The surface that this binder covered was mostly helical: a small patch of leucines and isoleucines, bordered by acidic side chains and by a polar stretch of glutamine and arginine. It belonged to a DUF4145 domain-containing protein from Flavobacterium.

The target had this sequence: MKSIYNSYDTRELIERIDLLEENSKTLDGKLTAEMLYRQMLIELDIAFGKQDIKVSGLKKSLSVVFKNYFIKNALTQESHDYYYRKSPKELNTLELKLEVIQKINRIGNQGKHAIMKMHHPFWGKMTYHDWDKFVWDYMDNHLKQFGV

The starting minibinder, 71 residues long, had this one: DRAAIEREYREQIQRYQDALALLAWVRARIARGGVSGAEAEELLRIGLRRIDDAERSFREFLERVRRERRR

Predicted structure:
Amino acid sequence: MKSIYNSYDTRELIERIDLLEENSKTLDGKLTAEMLYRQMLIELDIAFGKQDIKVSGLKKSLSVVFKNYFIKNALTQESHDYYYRKSPKELNTLELKLEVIQKINRIGNQGKHAIMKMHHPFWGKMTYHDWDKFVWDYMDNHLKQFGV
Amino acid sequence: DRAAIEREYREQIQRYQDALALLAWVRARIARGGVSGAEAEELLRIGLRRIDDAERSFREFLERVRRERRR
Repeated sequence: MKSIYNSYDTRELIERIDLLEENSKTLDGKLTAEMLYRQMLIELDIAFGKQDIKVSGLKKSLSVVFKNYFIKNALTQESHDYYYRKSPKELNTLELKLEVIQKINRIGNQGKHAIMKMHHPFWGKMTYHDWDKFVWDYMDNHLKQFGV
Repeated sequence: DRAAIEREYREQIQRYQDALALLAWVRARIARGGVSGAEAEELLRIGLRRIDDAERSFREFLERVRRERRR
């Protein structure tokens, strides 16, 4: 089983990201590599405790039910608008790509010590296992949307 | 306070280590081939800029600590 806490497994994610070109799009043609990088940065920054995202109490109550759905369906035009607002606007697509690679490298090298927050604003309490499954499946599913 | 200073020191070290790891990845990526000379220059520029940024941040942190100790 693959794990973000294993540097060999995170090398796989980085190699898949490296296959993306600046003009890469999802297989349906709707979303861009830039959109993917912005989403990945925000989710990784949440794990690192560097992003403060507010969510309603009602939304928190439903978060466990929606987590598996979100993992499979997060990359949409609607979600892109949210992530764009929360991510660095001054970085070009290549700079965003390298930021993602750097953060994935950190997790692979540090293992679970890279995780600084045991809580996700949407999904609630998060064990190290929950973070591992969430981040891996999130990255894997979204890279597959790009055919990589 | 001393705990906050220690936390920031660790963050500065992490930032620097991250920048070094990125530059190492950039060097390995270029060595693998399949990038143009222009692509290699851009990758190196970004990697080196991250090192410079981390060094500047750390220097600024140390100067803040020095000023606080003089008071």

Every structure and every change in binding here was computed, and none was measured in a lab.

From the binder's first helix, L22 and W25 lay against the hydrophobic patch, Q14 and D18 met the polar stretch, and R29 and R32 paired with the target's own D18. From its second helix, E42, L43 and I46 covered target L94 and L98, while R49 and R50 paired with target E95 and E99. Each variant was made from the best design so far, its parent, and judged against it.

With the replacements I46L and R50W, predicted binding dropped sharply. Binder I46 had rested on target L94, E95 and L98, and R50 had hydrogen-bonded to target Q102 besides pairing with E99. The variant could not be placed reliably, so its contacts were unknown and neither replacement could be singled out.

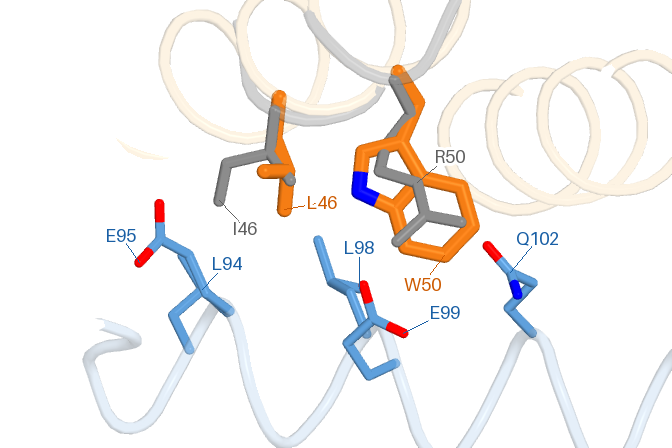
I46L and R50W are overlaid on the parent's pose near target L94, L98 and E99, with old side chains gray, new ones orange and target residues blue. Here and below, any dashes link polar atoms that lie close in one sampled model; a bond that most other predictions lack is treated as absent in the text.

For E42W with I46W, the forecast was a large loss of affinity. Both original side chains had touched target L94, and no dependable binding position emerged without them. Two tryptophans a helical turn apart may have been too bulky for that spot.

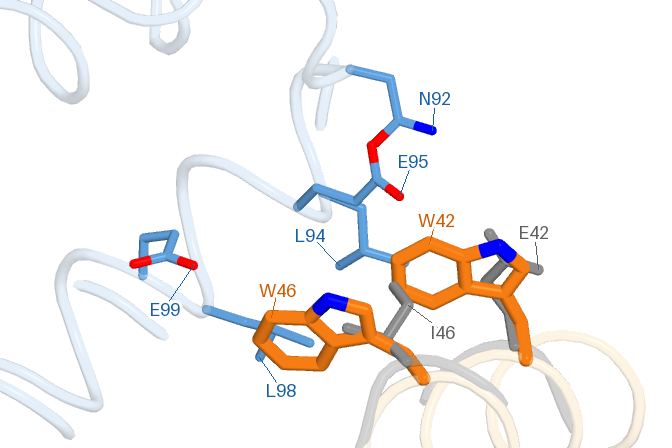
E42W and I46W are superimposed on the parent's pose beside target L94, E95 and L98.

Modelled binding by the R50F variant far surpassed that of the parent. The arginine's polar bonds gave way to a ring lying against target L98, E99 and Q102. Glutamate and glutamine have nonpolar carbons beneath their polar tips, and with the leucine these probably made a good seat for phenylalanine. Elsewhere, binder E11 and R45 gained salt bridges to target R106 and E95, respectively, and a backbone hydrogen bond joined binder D18 to target Q102. This variant became the parent.

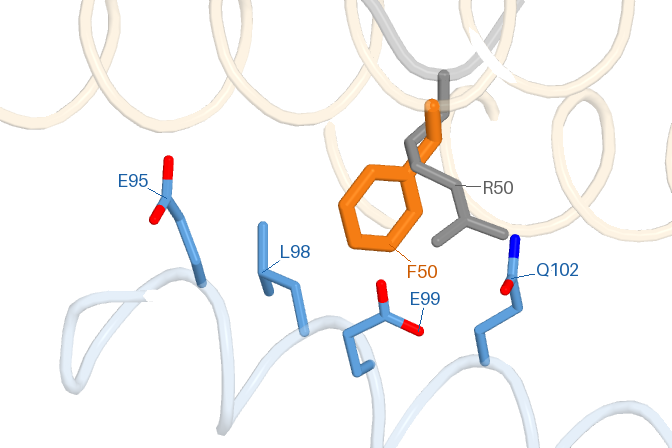
R50F is shown with target E95, L98, E99 and Q102.

Once E11R and L22V were made, binding was expected to be much poorer. Binder E11 had paired with target K50 and R106, and L22 had leaned on target I101 and Q102. The variant's placement was uncertain, but arginine would plausibly repel those basic partners, and valine might fall short of the leucine's reach.

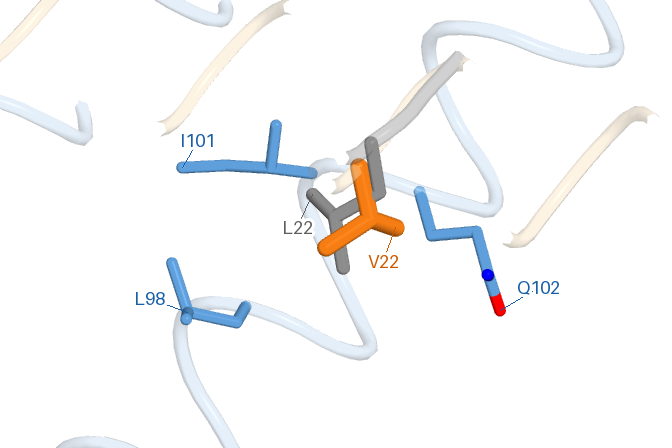
L22V is laid onto the parent's pose near target L98, I101 and Q102.

The variant carrying Q12H and A24P lost a great deal of predicted affinity. Neither position held a lasting contact with the target, before or after, yet binder D18 lost its backbone bond to target Q102, and binder R45 its bridge to target E95. Proline lacks the amide hydrogen that a helix relies on, so a distorted first helix was one possible cause.

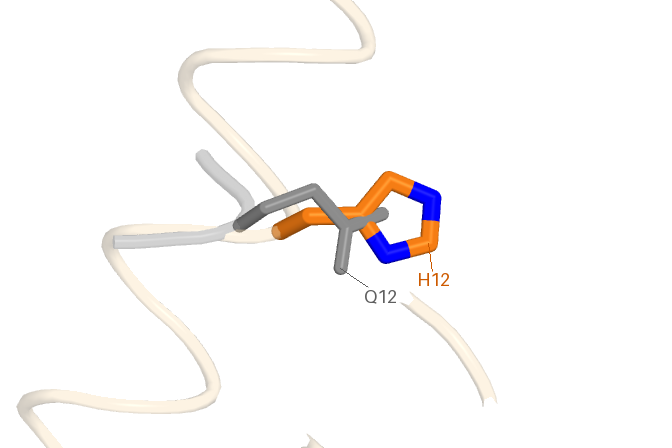
Q12H is shown with no target residue near enough to draw.

Given Q14H and I46F, computed binding fell steeply. In the parent, Q14 had hydrogen-bonded to target Q110, and I46 had nestled against target L94, E95 and L98. No trustworthy complex emerged to show whether the histidine, the larger ring at 46, or both were responsible.

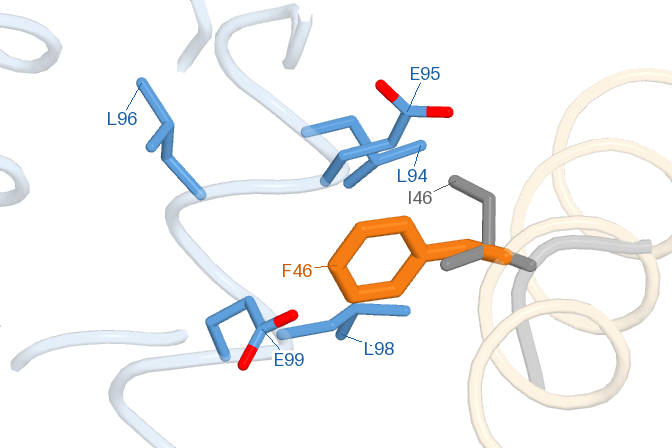
I46F is overlaid on the parent's pose beside target L94, E95 and L98.

R32Q with R45T was flagged for a probable large loss of affinity. The arginines had formed salt bridges with target D18 and E95, respectively. Neutral side chains would give up that attraction to the acidic border, though this remained an inference because the variant found no convincing position.

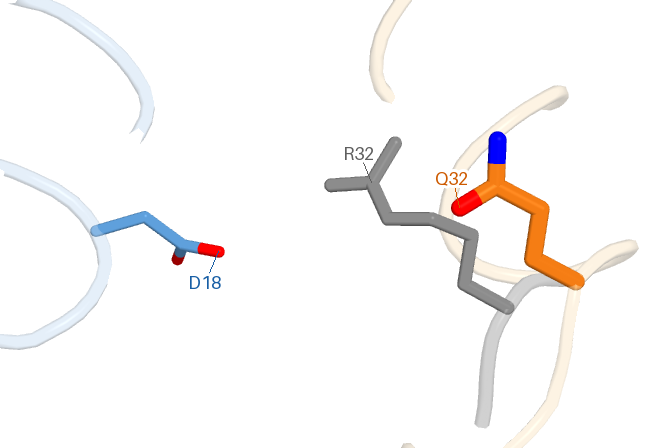
R32Q is superimposed on the parent's pose next to target D18.

Predicted binding by the D18P and L22Y variant trailed far behind the parent's. Binder D18 had engaged target Q102 and R106, with L22 alongside on target I101 and Q102. The new contacts could not be established. Proline removed a charge and may have bent the helix, while tyrosine may have crowded the leucine's site.

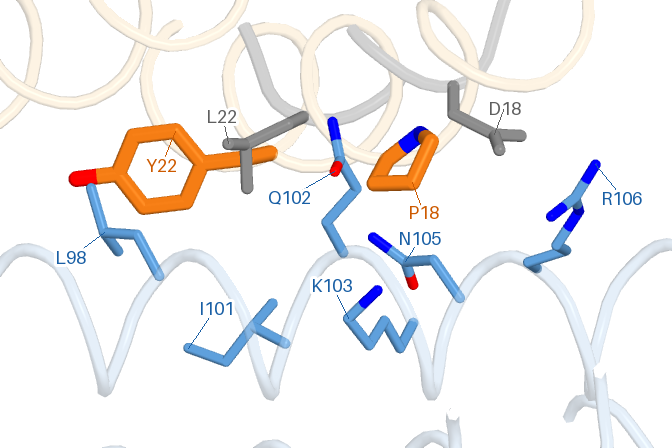
D18P and L22Y are laid onto the parent's pose near target I101, Q102 and R106.

With R45F alone, binding was likely to be much weaker. The arginine had paired with target E95, which phenylalanine could not do, and the variant had no reliable docking position. The same exchange had helped at position 50, so its value apparently depended on whether the ring had a suitable surface to lie on.

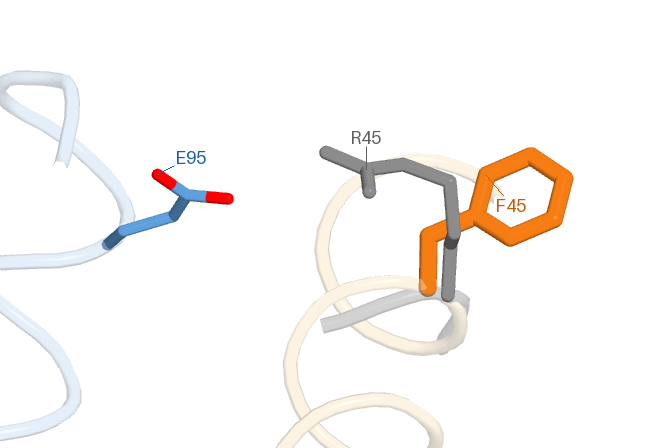
R45F is overlaid on the parent's pose beside target E95.

The A21V and L43M variant gained predicted affinity. Alanine had made no consistent contact, whereas the larger valine reached target N105. Methionine kept the leucine's contact with target L94 but not L98, which binder V26 now touched, and the backbone bond between binder D18 and target Q102 disappeared. The added packing may have outweighed those losses, though the two replacements were never separated. Both were carried forward.

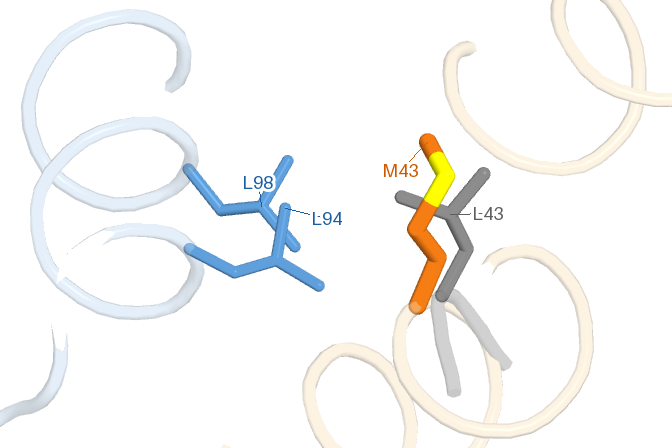
L43M is shown with target L94 and L98.

With E11Y and R29K, modelled binding dropped a long way. Tyrosine only grazed target K50, where glutamate had bridged both K50 and R106. The new lysine preserved the arginine's packing and salt bridge with target D18, while binder V26 slipped off target L98. The lost charge pairs were the most visible change, but that did not establish them as the cause.

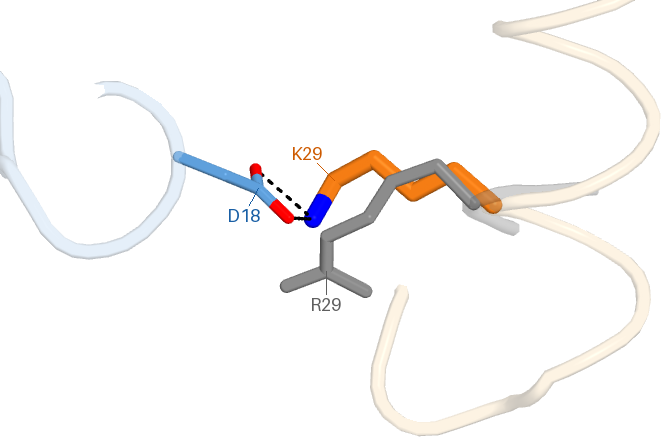
R29K is shown next to target D18.

The prediction for I46Q with R49K pointed to a heavy loss of affinity. Glutamine put a polar amide where isoleucine had covered target L94 and L98, and lysine kept the charge that had paired with target E95 but lacked arginine's broad hydrogen-bonding tip. Either might have mattered, and the complex was too uncertain to tell.

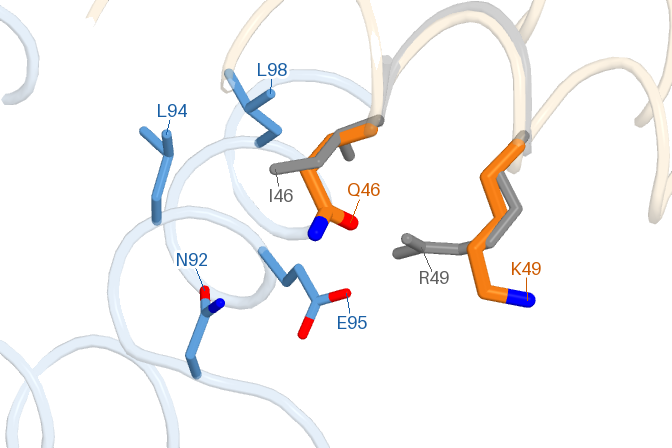
I46Q and R49K are superimposed on the parent's pose near target L94, E95 and L98.

Computed binding by the R15E and E39R variant exceeded that of the parent. Binder R15 had merely brushed target R106, a like charge, whereas E15 formed a salt bridge with target K50. Binder E39 had hardly reached target L94, whereas R39 lay against it and paired with target E22. Binder V26 lost touch with target L98, and F50 with target Q102, but the better charge matching seemed to compensate. The two reversals passed together into the new parent.

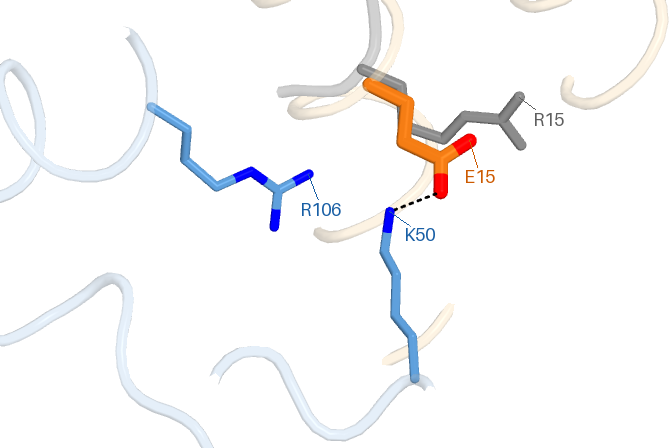
R15E is shown with target K50 and R106.

When E11Y and D18S were made, binding was expected to be comparable to the parent's. This time tyrosine settled against target F48, K50 and R106, with a backbone hydrogen bond to R106, and serine hydrogen-bonded to target Q102. The salt bridges from binder positions 11, 15 and 18 vanished, but binder E8 picked up target K50, R10 reached target M116, and Q14 moved its hydrogen bond from target Q110 to R106. Gains and losses apparently cancelled, and the parent was kept.

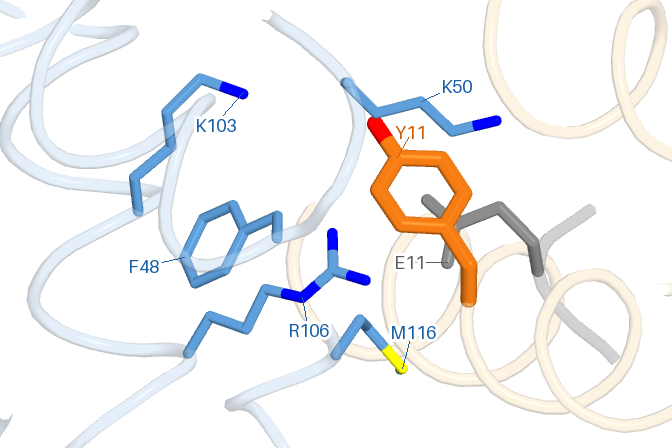
E11Y is shown with target F48, K50 and R106.

The E15K and L22V variant suffered a large loss of predicted affinity. Lysine gave up the bridge to target K50 and only skimmed R106, while valine held target L98 and Q102 but missed I101. Binder W25 also shifted, leaving target I14 for contact with L98 and a hydrogen bond to target D18. Both variants containing L22V had fared badly, which suggested that leucine's length mattered, although each also carried a charge reversal.

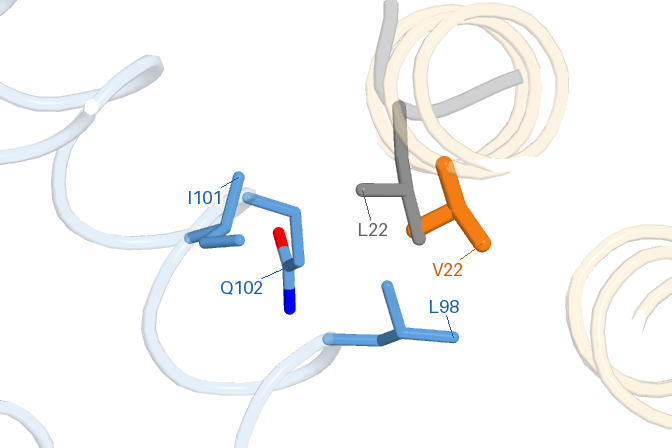
L22V is shown beside target L98, I101 and Q102.

Given A19L and E42V, predicted binding declined sharply. Binder A19 had scarcely met target Q102, and E42 had rested on target L94, close to the like charge of target E22. Removing that repulsion might have seemed helpful, but the variant could not be positioned with confidence, and the old contacts did not explain the result.

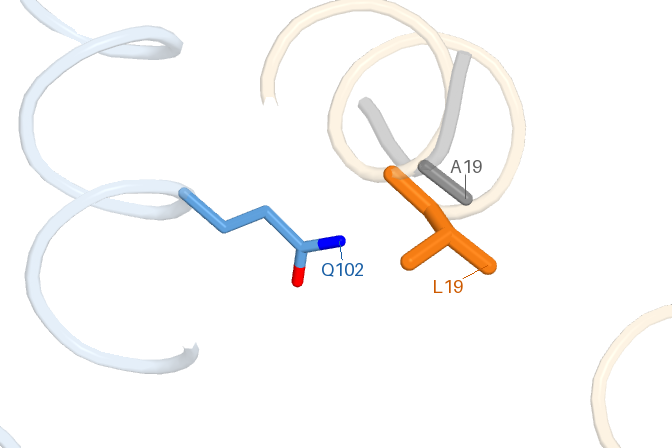
A19L is laid onto the parent's pose near target Q102.

The best design overall therefore carried R15E, A21V, E39R, L43M and R50F, and was predicted to bind far better than the start, with a confidently modelled interface.

Its sequence was: DRAAIEREYREQIQEYQDALVLLAWVRARIARGGVSGARAEEMLRIGLRFIDDAERSFREFLERVRRERRR

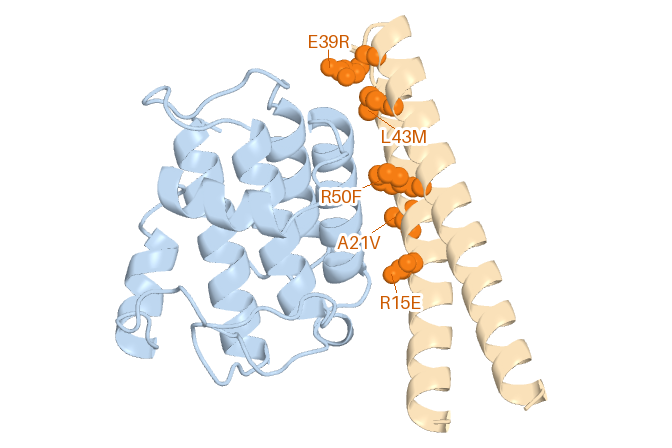
The whole final complex is shown with the target pale blue, the binder pale orange and the side chains that differ from the start as orange spheres.

So what did this target want from a binder? The predictions favored a closely fitted hydrophobic center. On the binder's first helix, that meant leucine at 22 and tryptophan at 25 over target I14, L98 and I101, with valine at 21 against target N105. On the second, it meant methionine at 43 and isoleucine at 46 around target L94, and phenylalanine at 50 on target L98 and E99, the only replacement shown to help by itself.

Around that center, they favored complementary charges: acidic binder residues at 11, 15 and 18 facing target K50 and R106, and arginines at 29, 32, 39 and 49 facing target D18, E22 and E95. Binder Q14 added a hydrogen bond to target Q110, and tyrosine at 11 with serine at 18 offered a roughly equal alternative to the acids there. Arginine was much preferred to phenylalanine at binder position 45, even though its salt bridge was absent from the final interface.

The remaining warnings came from paired replacements and were less certain. The predictions argued against proline within the first helix, a shorter or bulkier residue at binder position 22, and positive charge at 11 or 15. They also favored keeping binder I46, since every variant that replaced it, even with leucine, was expected to bind far worse.